Q: What are the two sequences?

A: The target is a HAD family hydrolase from Chloroflexota: MRLKIFFDVDYTILAVDNSLRPGTRDTFEKLISDGHDVYIWSGVGLRNAEIRHHDLQDLVSGVYRKPIQNYVAGLLEFDVPHWPDFVIDDYPEIVETFGGVVCQPYYFRSASDDEMERIYGIISEFAETGESAQVGYRAATNGRPPTQE

The starting binder is a nanobody, numbered sequentially along its chain: QVQLQESGGGLVQPGGSLRLSCAASGLQIGKSDVGWFRQAPGKEREFVAMIRFSGFGTDYADSVKGRFTISRDNGKNTVYLQMDSLKPEDTAVYYCAAQEFIYRNGQITPLSSSWGQGTQVTVSS

Predicted starting complex, target first:
């Protein structure tokens, strides 16, 4: 299954000290190799500078504003041109809306953090079977609209 | 200019309590994510507790859950870490860090971030 995967920024891929979560680049590369599209979005706005700082711009298919409420309507409001098939975020409500993984928050640099490897495994399982039994996985409350063209 | 000043550290016996304060100037604690972090000698700095602004609540490292409580007082522009049932393993320099946000044109924008200078906590018998 080819997925449009949306990663939050703060406490998901970047910590308070702006360090990149271990395995982020490797995970993005593997997702692209698997045929998925990777997107970045953030409630704090467009994070192009942070993506460029970490040399991720060639791996990311788009950078958008993330709705912080009214998530489905927020896609139109913020000109997000793709339905999120899978969302990675430390905040559960948006993950429960679209489906995805509620990740462990990445508050400060930690070389031993292995959450990105776990997230990749969940994405791979979902892409193969349409579900996952792993901790943090959430099935979508709101499915993709039937008229996606 | 953003400044964070920790206070309240000291020497305490195991089982004792301390309350750390992180007083801010140049930013509003009520519009900030504020965390406590610690670094013991010879170890990497690690997460202790976080209080997030607007609807996200509090979070704690597993090693301190049930013993430490983070809180904020917006009127005093200060975040607190109440540390109870202290153990020798809690000995460290404790730092606060804050990321302030503003609401502009329907978007939350990062405004500033800062780290405090640290306060020493020593738990020894």
């Amino acid at each position: 299954m080819r997925l449009k995967i949306f990663f939050d920024v703060d406490y998901t891929i970047l910590a308070v000290d702006n360090s990149l979560r271990p395995g982020t680049r490797d995970t993005f590369e593997k997702l692209i190799s698997d045929g998925h599209d990777v997107y970045i979005w953030s409630g704090v706005g467009l994070r192009n500078a942070e993506i460029r700082h970490h040399d991720l711009q060639d791996l990311v298919s788009g950078v958008y504003r993330k709705p912080i409420q009214n998530y489905v309507a927020g896609l139109l409001e913020f000109d997000v041109p793709h339905w999120p098939d899978f969302v990675i975020d430390d905040y559960p409500e948006i993950v429960e809306t679209f489906g995805g993984v509620v990740c462990q928050p990445y508050y400060f640099r930690s070389a031993s953090d292995d959450e990105m490897e776990r997230i990749y495994g969940i994405i791979s399982e979902f892409a193969e079977t349409g579900e996952s039994a792993q901790v943090g996985y959430r099935a979508a409350t709101n499915g993709r609209p039937p008229t996606q063209e | 200019q953003v400044q964070l000043q920790e206070s309240g550290g000291g020497l305490v016996q195991p089982g004792g309590s301390l309350r750390l304060s992180c007083a801010a100037s140049g930013l509003q604690i009520g519009k900030s994510d504020v965390g406590w972090f610690r670094q013991a000698p010879g170890k990497e700095r690690e997460f202790v507790a976080m209080i997030r602004f607007s609807g996200f609540g509090t979070d704690y490292a597993d090693s301190v859950k049930g013993r430490f409580t983070i809180s904020r007082d917006n009127g005093k522009n200060t975040v607190y870490l109440q540390m109870d049932s202290l153990k020798p393993e809690d000995t460290a320099v404790y730092y606060c860090a804050a990321q302030e946000f503003i609401y502009r044109n329907g978007q939350i924008t990062p405004l500033s971030s800062s780290w405090g200078q640290g306060t020493q906590v020593t738990v020894s018998s």

Q: Where do they meet?

A: Mostly on target loops, which present aromatic Y11, Y91, Y107 and F108, aliphatic V44 and I68, and acidic D90. The binder uses its CDR loops and some framework. All structures and binding effects here are model predictions, and experiments might disagree.

Q: The first step is D33E/M50F/D59N/F101L. Binder D33 (CDR1) and D59 (CDR2) hydrogen-bond to target Y11 and Y107, while M50 (CDR2) packs against target Y107 and F101 (CDR3) against target V44. Would you expect a looser hold?

A: Yes, the predicted hold is far looser. No reliable pose emerges, so the cause is unclear.

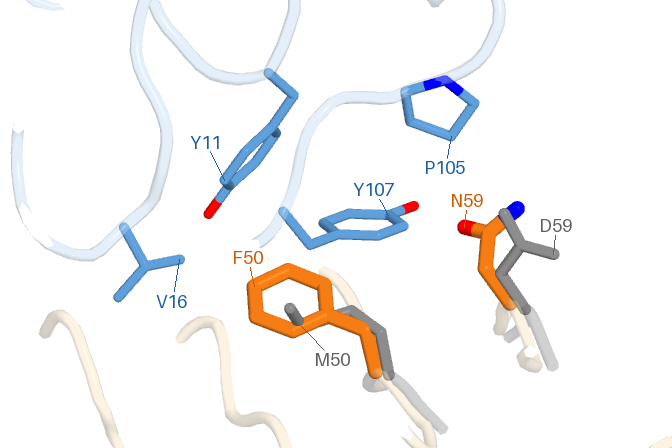
M50F and D59N near target Y11 and Y107, with old side chains gray, new ones orange and target residues blue. These views use one predicted model apiece and draw its polar contacts as dashes; some don't hold up in repeat predictions, and the text doesn't count them.

Q: Binder R52 (CDR2) forms a salt bridge with target D90, F56 rests on target Y91, A97 grazes target V16, and I108 (CDR3) lies against target V44 and I68. Is R52A/F56V/A97L/I108H stronger than the incumbent, still the starting design?

A: No, it is predicted to be far weaker, with no dependable placement. Alanine cannot keep the salt bridge, though any of the mutations could contribute.

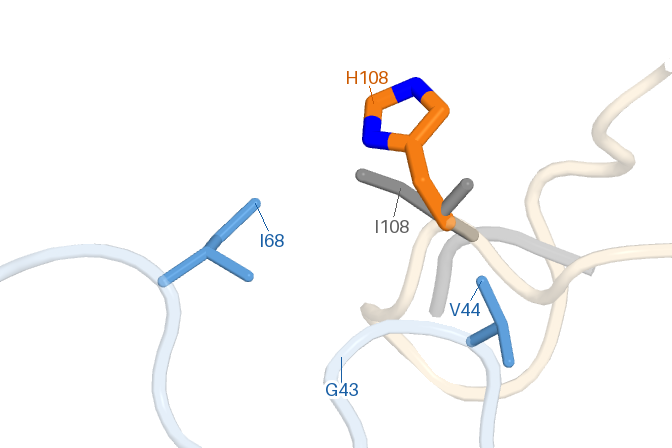
I108H overlaid on the earlier pose, near target V44 and I68.

Q: G55S/D59E/G106Q replaces two binder glycines lacking steady contacts and lengthens the partner of target Y107. Tighter or looser?

A: Much looser in the model, and the pose is uncertain. Glutamate may overreach the tyrosine, or the loops may need glycine's flexibility.

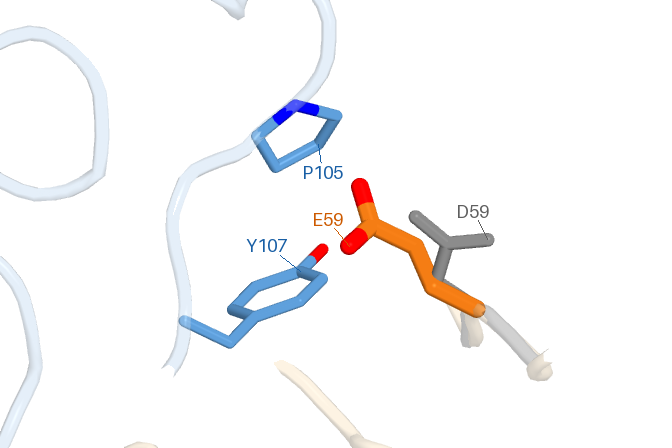
D59E overlaid on the earlier pose, near target P105 and Y107.

Q: Could D33Y/A97I/G106L/T109V weaken the interaction? Binder D33 bonds to target Y11, A97 and T109 brush target V16 and V44, and G106 has no steady partner.

A: Yes, severe weakening is predicted. No convincing complex forms, perhaps because the added bulk fits poorly.

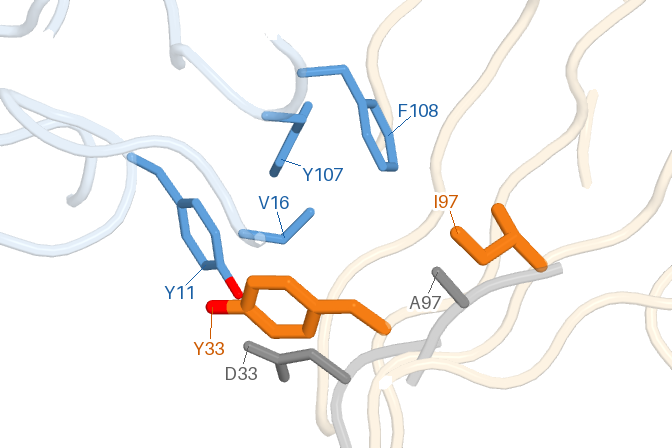
D33Y and A97I near target Y11 and V16.

Q: Would I108V alone, trimming the side chain against target V44 and I68, loosen the hold?

A: No, the computed hold is about the same, and the incumbent stays. Valine reaches both residues, so the extra carbon seems dispensable.

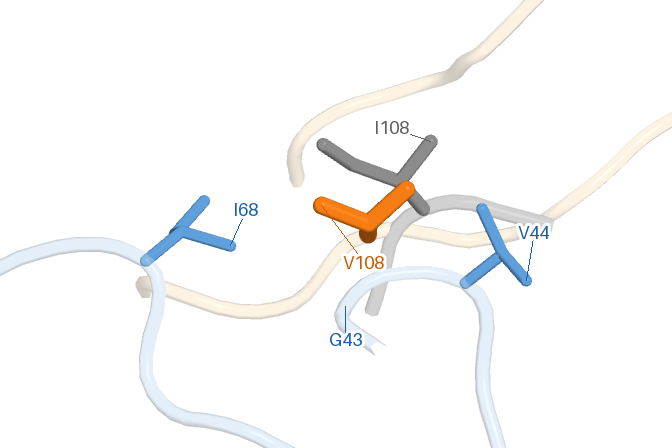
I108V near target V44 and I68.

Q: Is D33G/M50F/Y103M/T109Y stronger? Binder D33 and M50 contact target Y11 and Y107, T109 skims target V44, and Y103 has no steady contact.

A: No, it is predicted to be weaker, without a trustworthy pose. Glycine cannot supply aspartate's side-chain hydrogen bond, which may be part of the cost.

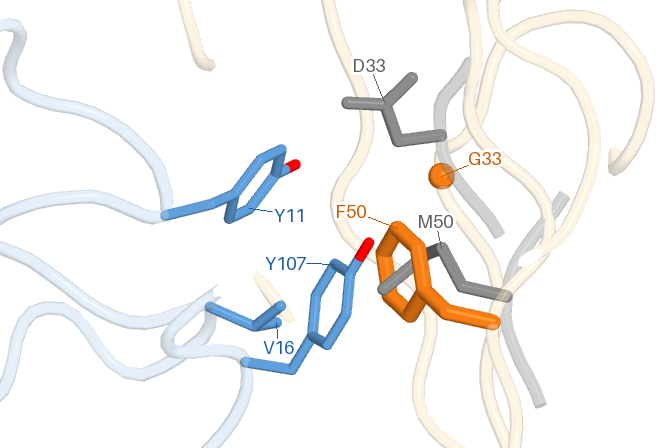
M50F and D33G near target Y11 and Y107.

Q: In I29V/G57R/F101I/S113V, only binder F101 starts with a steady contact, on target V44. Tighter or looser?

A: Far tighter by prediction, making this the incumbent. R57 in CDR2 forms a salt bridge with target D90 and hydrogen-bonds to its backbone, while binder R52 gains a hydrogen bond to target Y107. V113 brushes target V16, and V29 and I101 have no steady partners. Binder D33 and F56 lose their packing on target Y11 and Y91. A second arginine at that acid plausibly explains the gain, but it is not isolated.

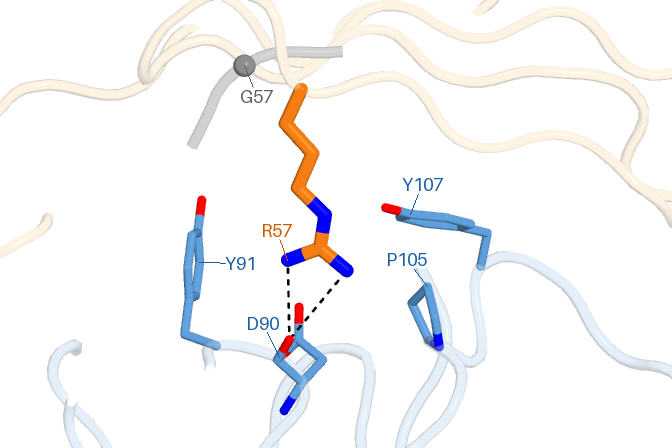
G57R near target D90 and Y91.

Q: Binder I108 now packs on target I68 and shares a backbone hydrogen bond with target G43. Could I108L weaken things?

A: Yes, weaker binding is predicted. Leucine packs on target V44 instead, losing both contacts. Binder Y103 also leaves target I68, and Q107 loses its bond to the target V44 backbone. Branching near the backbone, which isoleucine and valine share, may help position this loop.

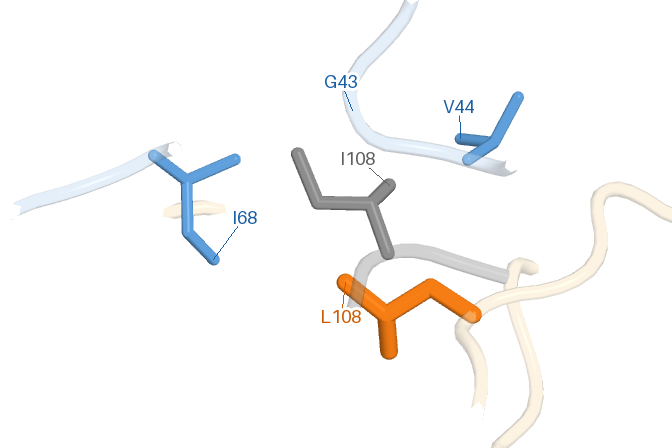
I108L near target G43, V44 and I68.

Q: Would M50I, at a residue packed against target Y107, loosen the hold?

A: No, the modelled hold is essentially unchanged, so the incumbent keeps methionine. Isoleucine covers the same ring, and binder I108 adds packing on target G43. Either aliphatic side chain seems adequate.

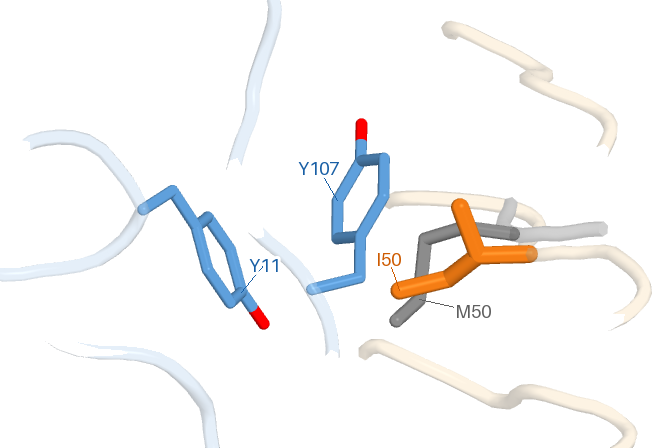
M50I near target Y11 and Y107.

Q: Is S54M/D59S/Y103W/G106W stronger? Binder S54 and D59 hydrogen-bond to target Y91 and Y107, Y103 rests on target I68, and G106 grazes target R65, I68 and F78.

A: No, far weaker in the prediction. M54 and W103 pack on target I68, W106 on target Q69 and S59 on target P105. But both original hydrogen bonds go, as do those from binder R52 to target Y107 and R57 to the target D90 backbone. New packing apparently cannot replace that polar network.

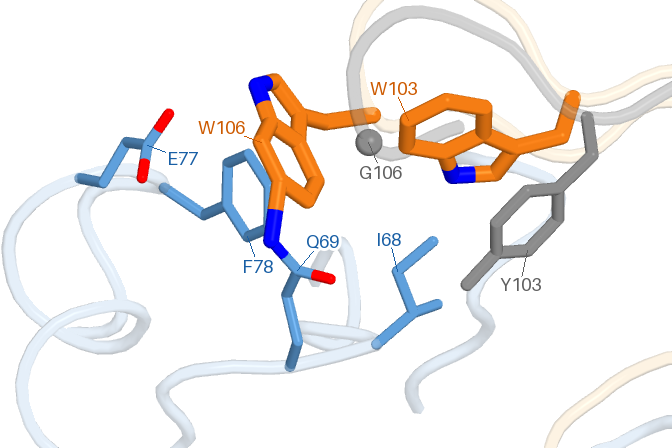
G106W and Y103W near target I68, Q69 and F78.

Q: D59T/Q99E/G106P alters the partner of target Y107, plus binder residues lightly touching target Y11 and the I68 region. Tighter or looser?

A: Far looser, the model suggests, with no settled pose. Threonine may lose the bond to target Y107, and proline may distort CDR3.

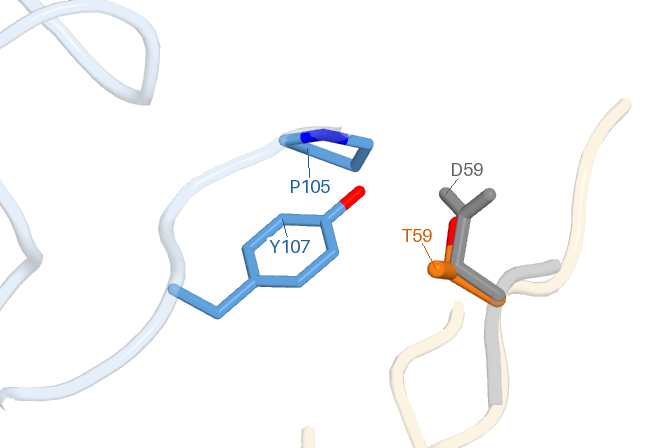
D59T overlaid on the earlier pose, near target P105 and Y107.

Q: Could R52K/R57K/I108N weaken binding? Both binder arginines pair with target D90, R52 also bonds to target Y91 and Y107, and I108 meets target G43 and I68.

A: Yes, a large loss is predicted, and the pose shifts. K52 keeps the salt bridge but neither tyrosine hydrogen bond, K57 turns to target E93, and N108 bonds to the target backbone at G43 and G45. Charge alone may not replace arginine's broad hydrogen-bonding head, though N108 confounds the comparison.

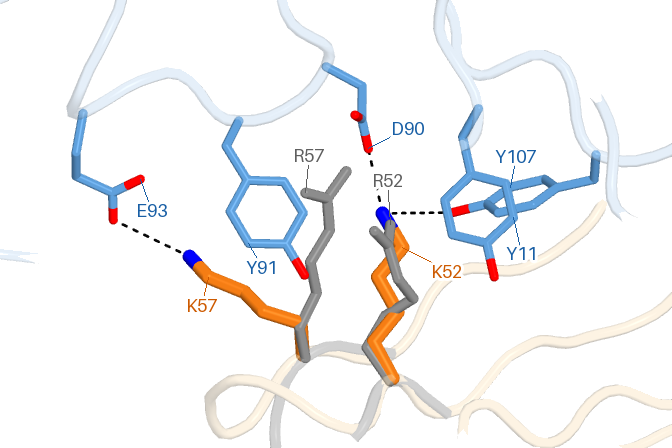
R52K and R57K near target D90, E93 and Y107, with the old binder overlaid on the new pose.

Q: Would D33T/R57H/P110Y/V113Q loosen the hold? In order, these binder residues contact target Y11, D90, V44 and, faintly, V16.

A: Yes, greatly by prediction, leaving no credible pose. Histidine, shorter and mostly neutral, probably pairs poorly with target D90, but it is only one suspect.

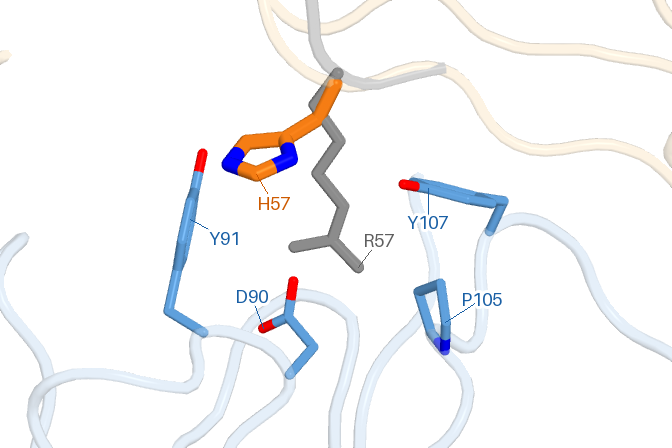
R57H overlaid on the earlier pose, near target D90 and Y91.

Q: Binder S54 in CDR2 hydrogen-bonds to target Y91. Is S54R stronger?

A: Yes, it is predicted to be stronger and becomes the incumbent. Arginine packs along target Y91 and hydrogen-bonds to the target I68 backbone, while binder I108 gains packing on target G43 and V44. Its length and polar tip likely let it span two target loops.

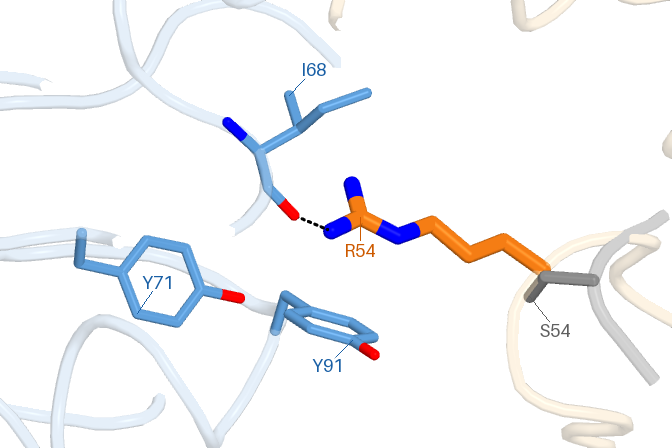
S54R near target I68, Y71 and Y91.

Q: D33I/R52M/Q107F replaces binder residues bonded to target Y11, to D90 and Y107, and to the V44 backbone, respectively. Tighter or looser?

A: Much looser in the model, with no reliable placement. These hydrophobic side chains presumably leave polar partners unsatisfied.

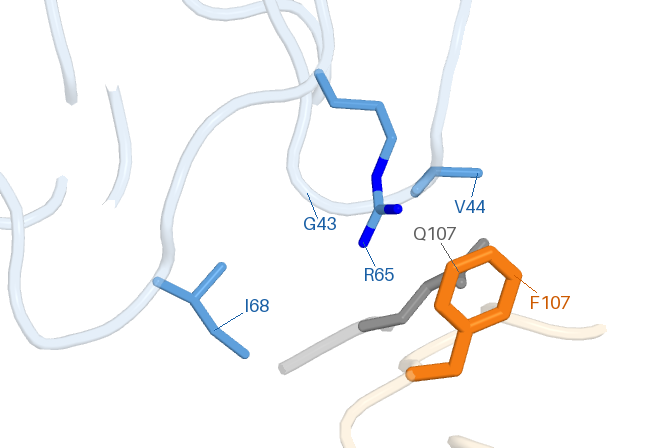
Q107F overlaid on the earlier pose, near target V44 and R65.

Q: Could G55D/Q99K/I108L weaken the interaction? Binder G55 has no steady partner, Q99 in CDR3 grazes target Y11, and I108 contacts target G43, V44 and I68.

A: Unlikely; it is predicted to strengthen it, and becomes the incumbent. D55 hydrogen-bonds to and packs on target Y91. K99 forms a salt bridge with target D10, despite the nearby positive target R47. L108 keeps only target V44. Since I108L alone hurt an earlier design, the new polar contacts may be outweighing its cost.

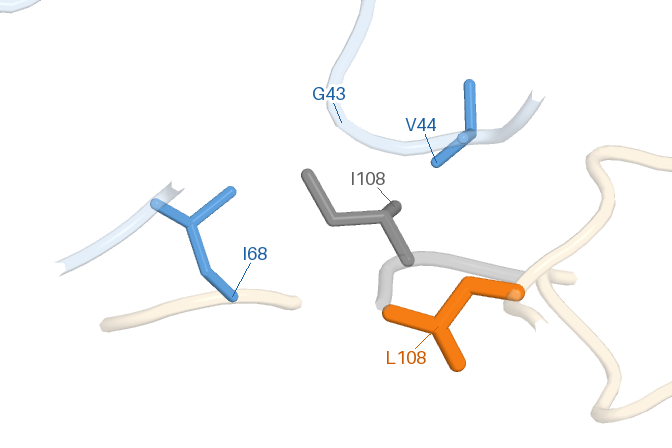
I108L near target G43, V44 and I68.

Q: Would D33N/K99A/Q107K/P110K loosen the hold? Binder D33 bonds to target Y11, K99 pairs with target D10, Q107 skims target G45, L46 and R65, and P110 rests on target V44.

A: Yes, the predicted hold is far looser, and the pose moves. N33 keeps its hydrogen bond, but A99 loses the salt bridge, K110 leaves target V44, and K107 grazes positive target R65. Binder D55 and R57 also lose a hydrogen bond to target Y91 and the salt bridge to target D90. The damage probably has several sources.

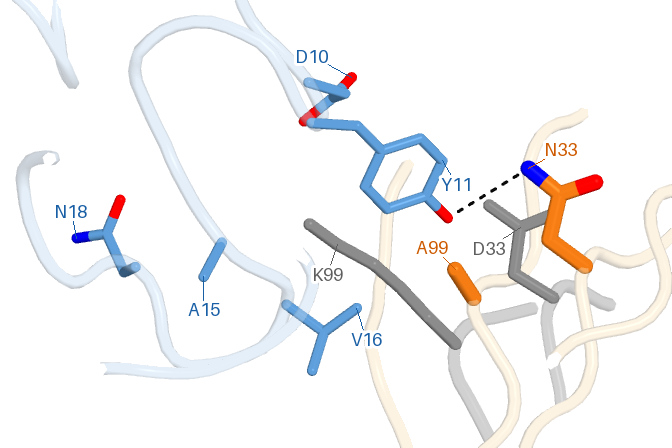
K99A and D33N near target D10 and Y11.

Q: Which design is best overall?

A: The one carrying I29V/S54R/G55D/G57R/Q99K/F101I/I108L/S113V, with a confidently modelled interface and far stronger predicted binding than the start: QVQLQESGGGLVQPGGSLRLSCAASGLQVGKSDVGWFRQAPGKEREFVAMIRFRDFRTDYADSVKGRFTISRDNGKNTVYLQMDSLKPEDTAVYYCAAKEIIYRNGQLTPLSVSWGQGTQVTVSS

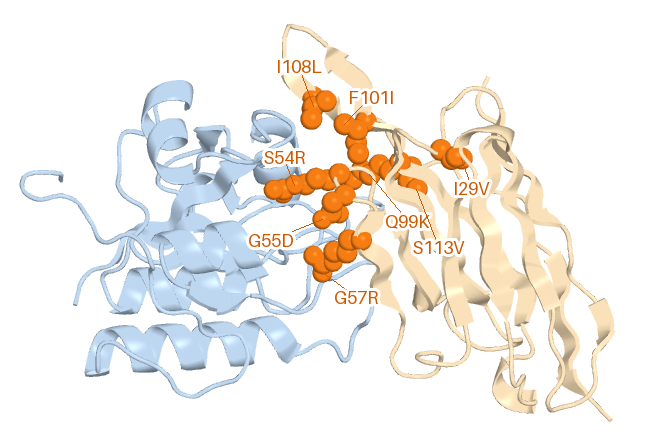
The whole final complex, with the target pale blue, the binder pale orange and side chains that differ from the start as orange spheres.

Q: What does this target want from a binder?

A: The predictions favor arginines at binder 52 and 57 around target D90, another at 54 reaching the target I68 backbone, and lysine at 99 facing target D10. They favor aspartates at binder 33, 55 and 59, hydrogen-bonded to target Y11, Y91 and Y107. Of these, only R54 has its benefit shown alone.

Hydrophobic contacts complete the interface: methionine or isoleucine at binder 50 and framework F47 against target Y107, framework F37, R45 and W115 against target F108, and P110 with an aliphatic 108 against target V44. Isoleucine or valine looks safer at 108, although the best design carries leucine.

The predictions argue against replacing D33, R52, R57 or D59, even conservatively, and against trading hydrogen bonds for bulk, though all that evidence comes from combined mutations.